Target, a nucleotidyltransferase from Aquificae: MRRRLEEFEKAFYRLMEAVNEAQSELEIDGVIQRFEFTFELAWKALQEHLREEGIICNSPRRCLKEAYKVGLIEDEKVWLKILEDRNLSVHTYDFSTSRAIFDRIKTLYLDAFEKLLQRLKEY

Starting binder, a nanobody (VHH): QVQLQESGGGLVQAGGSLRLSCKASGISSDPYWMTWYRQAPGKERELVALIFKLGTNYTVDSVKGRFTISRDNVQNTVYLEMNNLKPEDTAVYYCNARGKDSGDKYWGQGTQVTVSS

Predicted complex (target, then binder):
């Protein structure tokens, strides 16, 4: 039942390692791939948890909205930016965009992921 | 400016326990994450455990169930509780910290752990 939370935690660890080691453009692209995967598992873990509480959401945006309403995430603006960057990363080949996303992963998104992970583990 | 000080190493018999500490000073905010690495003679440095700002942590499979990492954010100190020690755990243990604002990595000088059979 908590399989998605365990997957999210493992993905977060791998993302932290990648951020810690990345220097080259190729390595930064690798961080972004792990970011995309970590976000996918994060919103699936939210979905799993919300379903157990009787709340149905079937898209990342809807699940984030519901998570904010019940206090699972505190900074909805950061999470909406995460979603925007995930969508942007799927469609971009421009390294200046990749660098900007990488910088936001370092300065904003790792904190947001950890807060959610710890919140979900409280249940 | 940033300094890491490891302590708690020593000589212990197999099956014994040690508690390593790593105190970080000179960091303007809490370190983003803290890591224990170890390096045995003639081998590459390897990850042992890491812990993130709010306590999310990971230990490698070879020490899972025997080693526990924890942190005290008030004192900026990270601990490695090592139980049921084995001769293969013999190594210099290094603490590493990464500051969130600077992104720089900082290393301690290491503390020797020796496990005799």
């Amino acid at each position: 039942m908590r399989r998605r939370l365990e997957e999210f935690e493992k993905a977060f660890y791998r993302l932290m390692e990648a951020v810690n080691e990345a220097q080259s453009e190729l390595e930064i692209d690798g961080v972004i791939q792990r970011f995309e995967f970590t976000f996918e598992l994060a919103w699936k873990a939210l979905q799993e948890h919300l379903r157990e509480e009787g709340i149905i959401c079937n898209s990342p945006r809807r699940c984030l909205k519901e998570a904010y309403k019940v206090g699972l995430i505190e900074d909805e603006k950061v999470w909406l930016k995460i979603l925007e960057d995930r969508n942007l990363s799927v469609h971009t080949y421009d390294f200046s965009t990749s660098r900007a996303i990488f910088d936001r992963i370092k300065t904003l998104y790792l904190d947001a992921f950890e807060k959610l992970l710890q919140r979900l583990k409280e249940y | 400016q940033v300094q890491l000080q490891e302590s708690g190493g020593g000589l212990v018999q197999a099956g014994g326990s040690l508690r390593l500490s790593c105190k970080a000073s000179g960091i303007s905010s809490d370190p983003y994450w803290m890591t224990w690495y170890r390096q045995a003679p003639g081998k590459e440095r390897e990850l042992v455990a890491l812990i993130f700002k709010l306590g999310t942590n990971y230990t490698v499979d070879s020490v899972k169930g025997r080693f526990t990492i924890s942190r005290d954010n008030v004192q900026n100190t990270v601990y490695l509780e090592m139980n049921n020690l084995k001769p293969e755990d013999t190594a210099v243990y290094y603490c590493n910290a990464r500051g969130k604002d600077s992104g720089d990595k900082y290393w301690g000088q290491g503390t020797q752990v020796t496990v005799s059979s």

The site is a largely helical surface spanning target residues F12 to Q23 and D103 to Q118, where hydrophobic side chains lie among polar and charged ones. Numbering runs sequentially along each chain, not by an antibody scheme. All structures and binding effects here are model predictions, not experimental results.

Each candidate is made from, and compared with, the best design so far, called the template. The first template is the starting nanobody, which the model cannot place reliably on the target.

## Candidate 1

T56I, in CDR2, is predicted to be damaging. Isoleucine keeps threonine's branched shape but lacks its hydroxyl. Neither design has a reliable pose, so contacts cannot explain the loss.

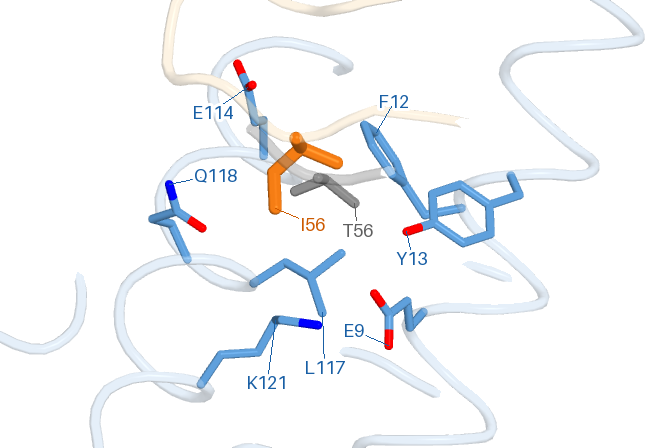
T56I near target Y13, E114 and Q118, with the old side chain gray, the new one orange and target residues blue. Each close-up shows one of several predicted models, with close polar atoms joined by dashes; the discussion ignores those that don't recur across predictions.

## Candidate 2

W33D in CDR1 and T56L in CDR2 are together predicted to be damaging. An aromatic ring becomes a small acid, and position 56 again turns hydrophobic. The pose stays uncertain, and neither replacement can be singled out.

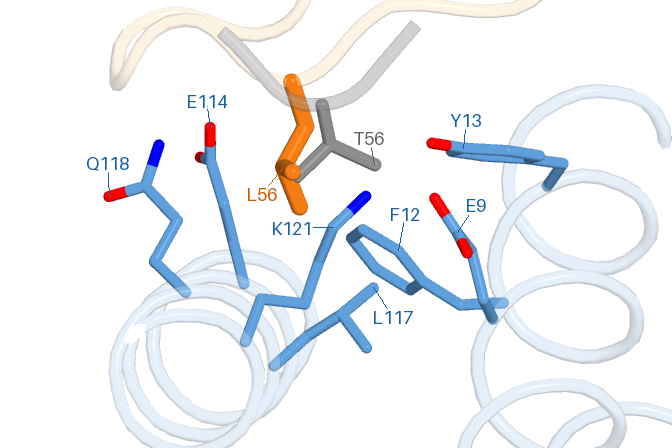
T56L near target Y13, E114 and Q118.

## Candidate 3

For F52L, in CDR2, the prediction is damaging. Leucine is hydrophobic but smaller, so ring size or shape may matter, though there is no dependable pose to check.

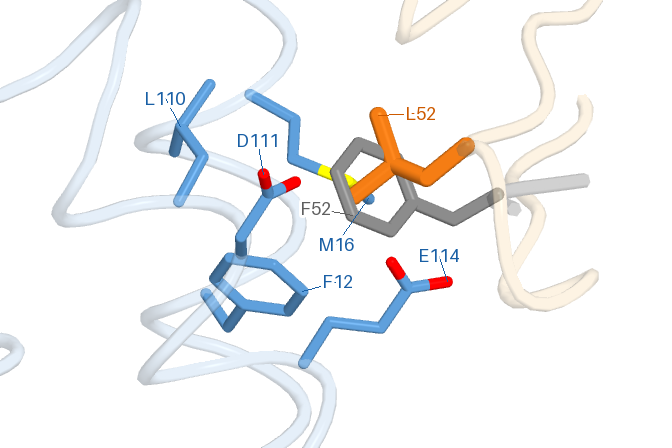
F52L near target F12, M16 and L110.

## Candidate 4

The CDR2 pair F52R and G55S is predicted to be damaging. A charge replaces the ring and the loop gives up a flexible glycine. Placement remains unresolved, leaving the cause open.

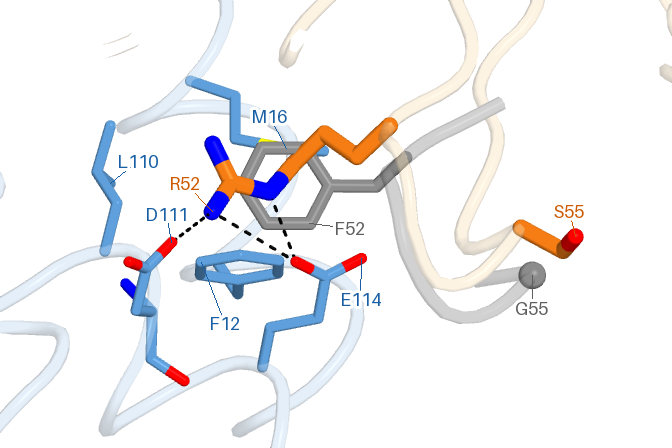
F52R and G55S near target M16, L110 and E114.

## Candidate 5

Y32E in CDR1, with K100R and K105N in CDR3, is predicted to be damaging. The set removes an aromatic ring and makes the binder more negative, but yields no trustworthy contacts to interpret.

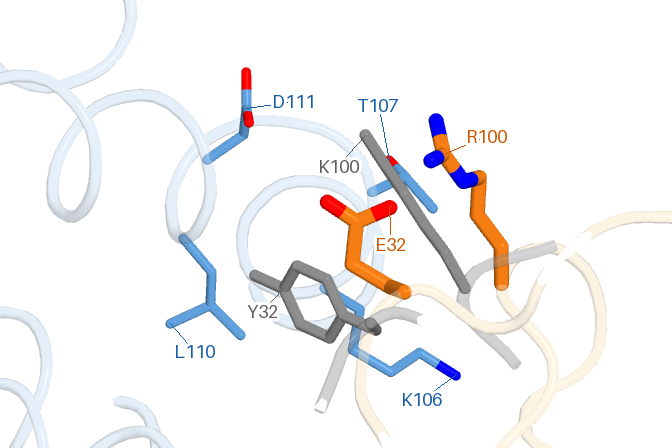
Y32E and K100R near target K106, T107 and D111.

## Candidate 6

D30N in CDR1 and Y58R in CDR2 are predicted to be tolerated, with no net change. A pose does emerge: R58 rests against target Y13 and forms a salt bridge with target E17, while N30 makes no lasting contact. Plausible contacts alone do not make a better design, and the template stays.

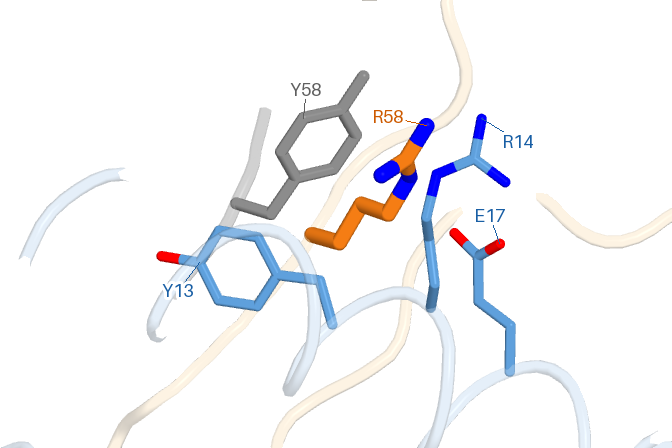
Y58R near target Y13, R14 and E17.

## Candidate 7

Combining F52V and L54Q in CDR2 is predicted to be damaging. Both reduce the loop's hydrophobic surface, a possible cause that the uncertain pose cannot confirm.

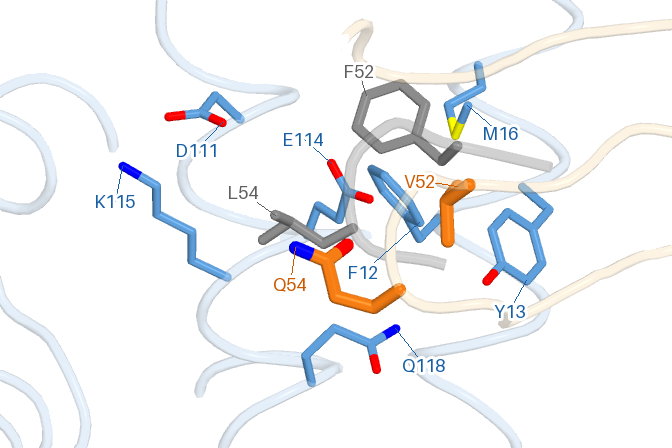
F52V and L54Q near target M16, E114 and K115.

## Candidate 8

K53R in CDR2 and R98Q in CDR3 are predicted to be advantageous, and the binder now has a defined pose. R53 forms a salt bridge with target D111, though it also sits near the positive target K115. Q98 grazes target V19, N20 and K106.

Removing a positive charge beside that lysine may help, as may the new salt bridge, but the effects cannot be separated. This candidate becomes the template.

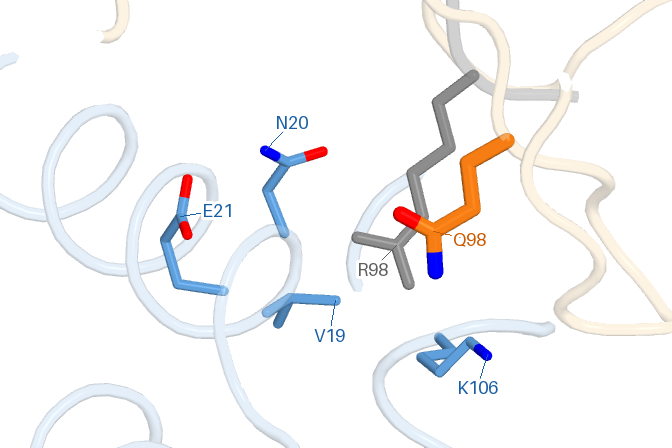
R98Q near target V19, N20 and K106.

## Candidate 9

F52W in CDR2, paired with D101S in CDR3, is predicted to be tolerated, without gain. Like phenylalanine, W52 lies against target M16, L110 and E114, and it adds hydrogen bonds to target D111 and E114. Position 101 only brushes target T107 in either form. The pocket seems to accept a larger ring, but the pair is not kept.

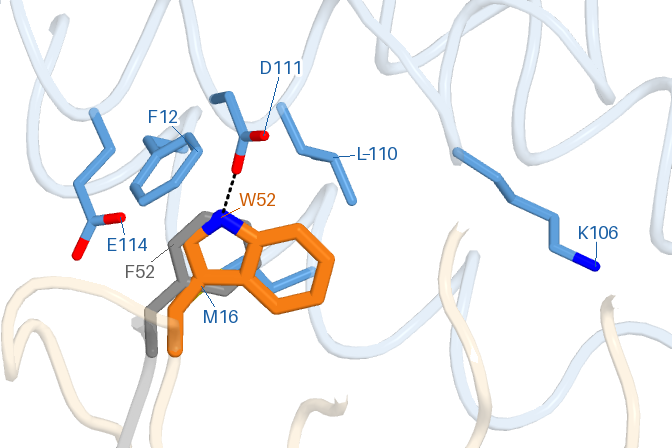
F52W near target M16, L110, D111 and E114.

## Candidate 10

With Y32F in CDR1 and G103L in CDR3, the prediction is neutral: both together are tolerated. Neither ring at 32 holds a contact in this pose. L103 packs against target K106, which glycine only grazed, while binder K100 loses its packing on target T107. These changes may cancel, and the template stands.

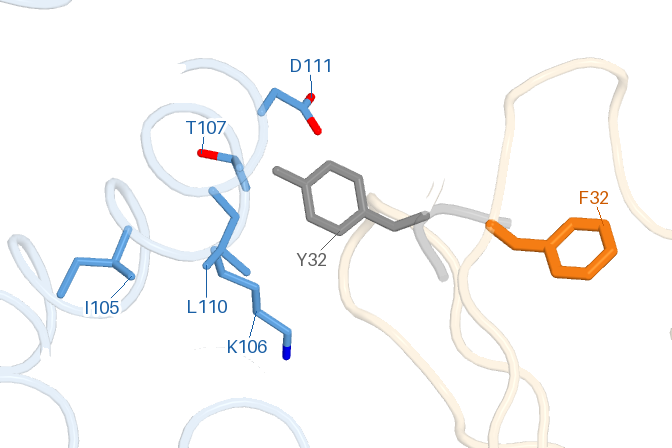
Y32F near target K106, L110 and D111.

## Candidate 11

G103T, in CDR3, is predicted to be advantageous. Glycine's faint contact with target K106 gives way to no persistent contact at all, while binder W33 gains packing against target N20. The benefit may be indirect, since threonine restricts the backbone and could settle the loop. T103 joins the template.

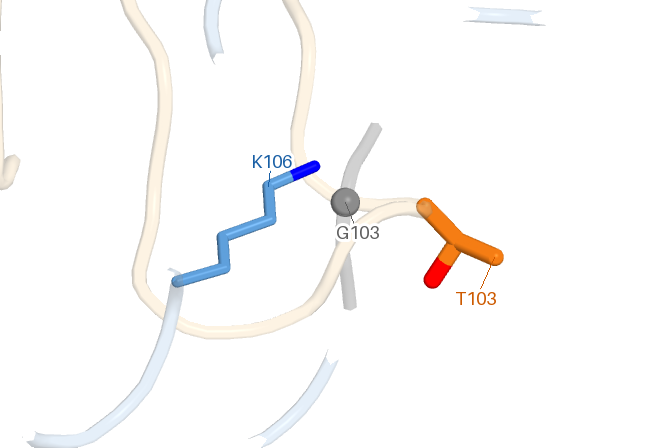
G103T near target K106.

## Candidate 12

W33M in CDR1, L50I in CDR2 and K105G in CDR3 are predicted to be strongly advantageous. M33 keeps tryptophan's packing on target N20 and L110 but loses its contact with V19 and its hydrogen bond to N20. I50 reaches target N20 as well as M16. G105 gives up lysine's hydrogen bond to the target N20 backbone.

Framework Y37 now bonds to that backbone instead of target E21. Binder L47 gains packing on target N20, and binder Y32 on target L110, while the backbones of binder L54 and G55 lose their hydrogen bonds to target E114. Less bulk may let the nanobody reseat around target N20, though no single replacement can claim the credit. All three are carried forward.

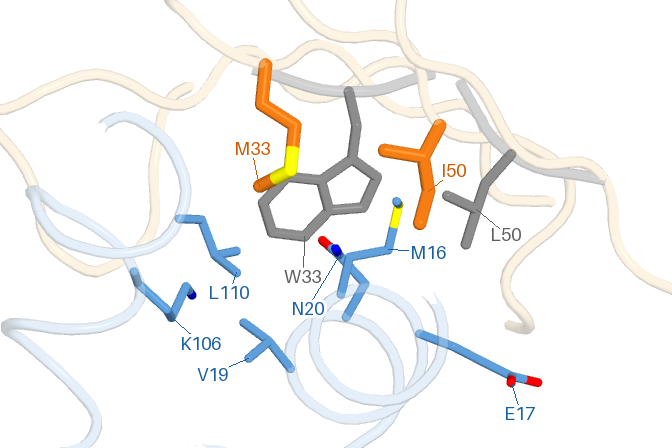
W33M and L50I near target M16, N20 and L110.

## Candidate 13

N57K in CDR2 and K100S in CDR3 are predicted to be advantageous. Position 57 just skims target Y13 before and after. K100 packed on target L108, whereas S100 only brushes target T107 and L108. These marginal contacts do not account for the gain. The pair enters the template.

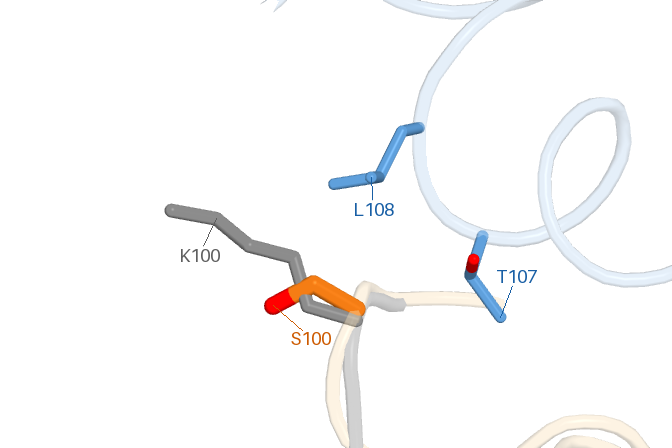
K100S near target T107 and L108.

## Candidate 14

Y32L, in CDR1, is predicted to be severely damaging. By now tyrosine hydrogen-bonds to the backbone of target K106 and packs against target K106, L110 and D111. With leucine, the binder has no reliable pose.

Leucine lacks both ring and hydroxyl, which suggests that this anchor needs at least one of them. Phenylalanine was tolerated only on an earlier template, before position 32 engaged the target.

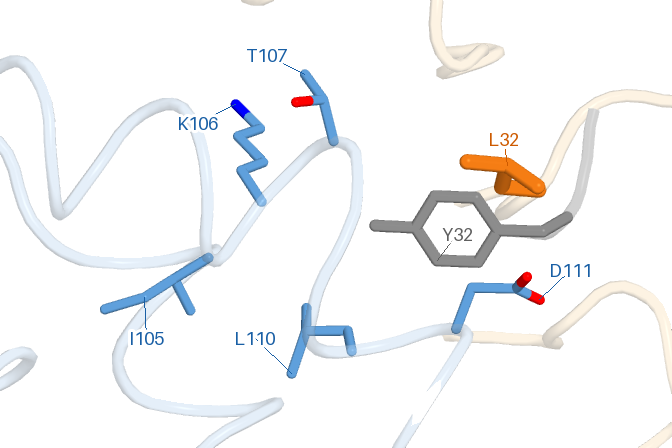
Y32L near target K106, L110 and D111.

## Candidate 15

Together, T35I in CDR1 and K57S in CDR2 are predicted to be very damaging. Position 35 stays in faint contact with target N20, and position 57 with target Y13. The contacts offer no explanation, so lightly touching residues cannot be assumed free to change.

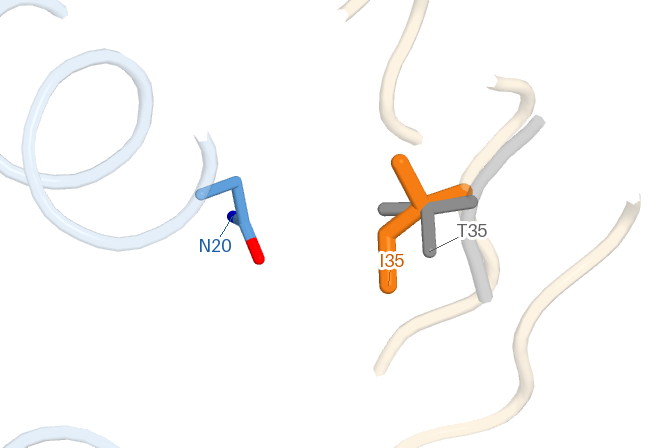
T35I near target N20.

## Candidate 16

For Y32L in CDR1 with L54H in CDR2, the prediction is strongly damaging. L32 packs on target T107 and D111, losing tyrosine's hold on target K106 and L110. H54 keeps leucine's packing on target E114 and K115 but not Q118, and hydrogen-bonds to target D111 and, through its backbone, E114.

Binder G55 also gains a backbone bond to target E114, Y58 shifts from target Y13 to M16, and M33 loses target N20 and L110. The new bonds apparently cannot repay the lost packing. Since Y32L is damaging alone, histidine's share is unclear.

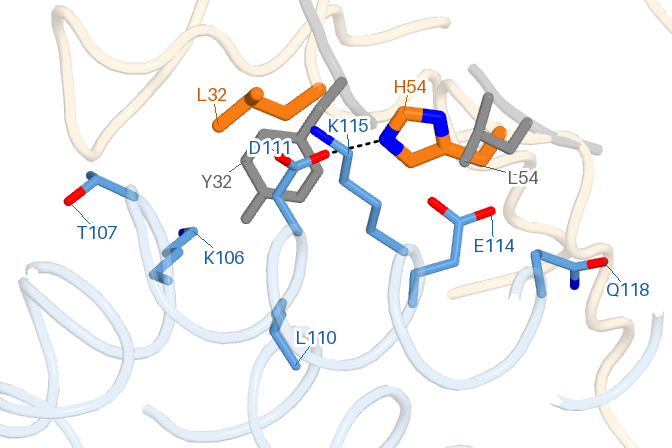
L54H and Y32L near target K106, L110, D111 and E114.

## Candidate 17

Y32H in CDR1, K57S in CDR2 and S100R in CDR3 are predicted to be highly damaging. The pose becomes uncertain, and with it the tyrosine's contacts and the light ones at 57 and 100. Histidine may be too short to replace tyrosine, but its effect is not isolated.

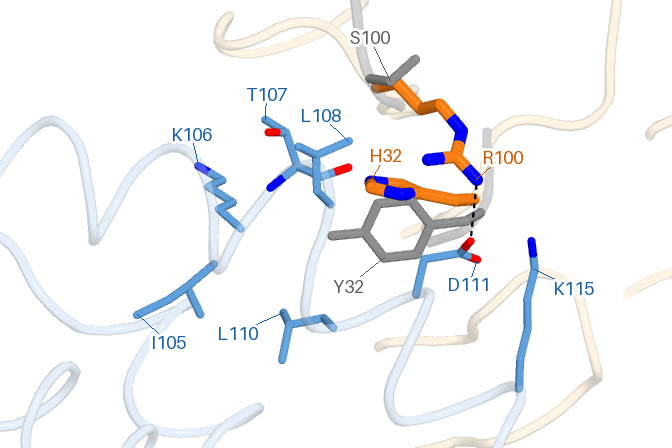
Y32H and S100R near target K106, T107 and L108.

## Candidate 18

L54N, in CDR2, is predicted to be severely damaging. Leucine packs against target E114, K115 and Q118, whereas the asparagine variant cannot be placed reliably. These polar target side chains have hydrocarbon stems, which probably suit a nonpolar partner. That reading fits the losses of the candidates with glutamine or histidine here.

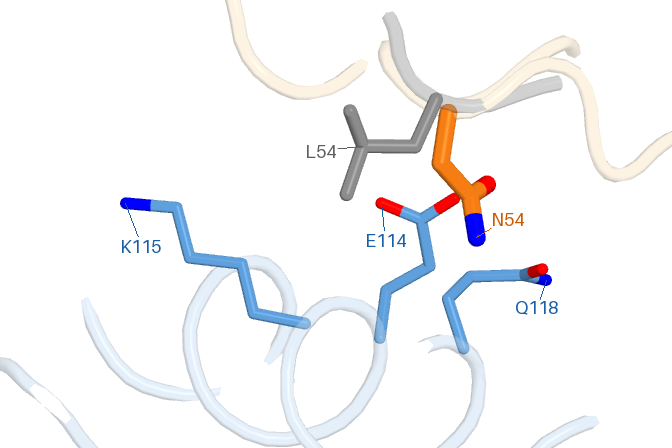
L54N, laid onto the template's pose, near target E114, K115 and Q118.

## Candidate 19

I50L and R53K in CDR2, with S100K in CDR3, restore three starting residues and are predicted to be strongly damaging. L50 keeps target M16 but loses N20. K53 escapes arginine's closeness to target K115 yet holds no contact, and K100 only grazes target T107.

Binder M33 also loses target L110, and L54 loses target Q118. Looser packing across the interface is a plausible cause, though it cannot be assigned to one replacement.

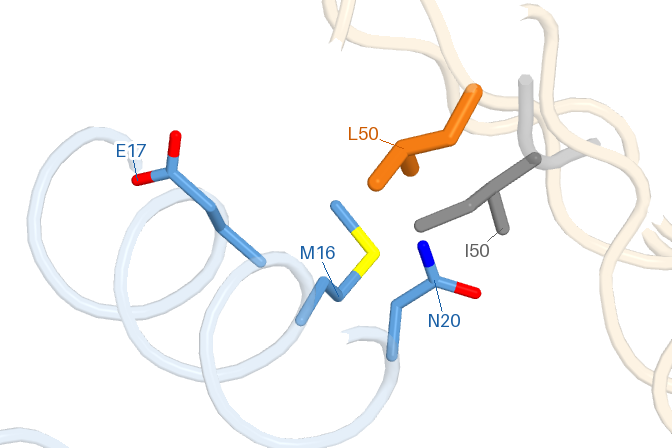
I50L near target M16, E17 and N20.

## What the target wants

The best design is candidate 13, predicted to be far better than the start, with a confidently modelled interface. It carries W33M, L50I, K53R, N57K, R98Q, K100S, G103T and K105G.

Final sequence: QVQLQESGGGLVQAGGSLRLSCKASGISSDPYMMTWYRQAPGKERELVAIIFRLGTKYTVDSVKGRFTISRDNVQNTVYLEMNNLKPEDTAVYYCNAQGSDSTDGYWGQGTQVTVSS

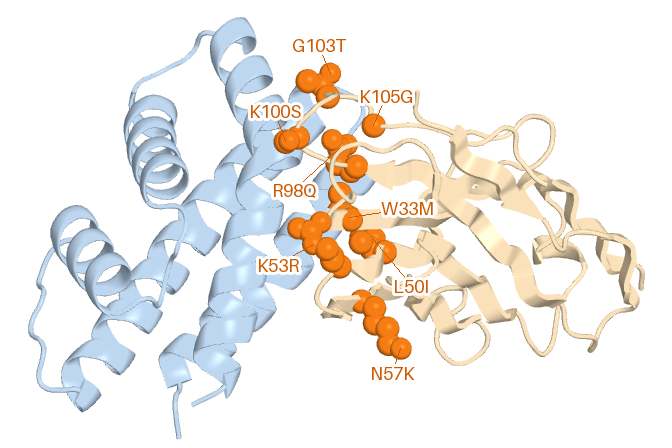
The final complex, with the target pale blue, the binder pale orange and side chains that differ from the start as orange spheres.

The predictions favor tyrosine at binder position 32, covering target L110 and bonding to the K106 backbone, and leucine at 54, against target E114, K115 and Q118. Between them they favor an aromatic ring at 52, over target F12, M16 and L110. Around target N20, the preferred arrangement combines the hydrophobic binder residues M33, L47 and I50 with hydrogen bonds from Y37.

Polar residues complete the modelled interface. Binder T56 hydrogen-bonds to target E114 and Q118, and Y58 to target E17. Binder Q98 packs on target K106, while T103 now packs on target D103 and bonds to target K106 through its backbone. Binder R53 remains near target K115 without its earlier salt bridge, so its individual value is uncertain.

The predictions argue against leucine at 32 and small polar side chains at 54. More tentatively, they disfavor removing the ring at 52 or the hydroxyl at 56, and trading established packing for extra hydrogen bonds.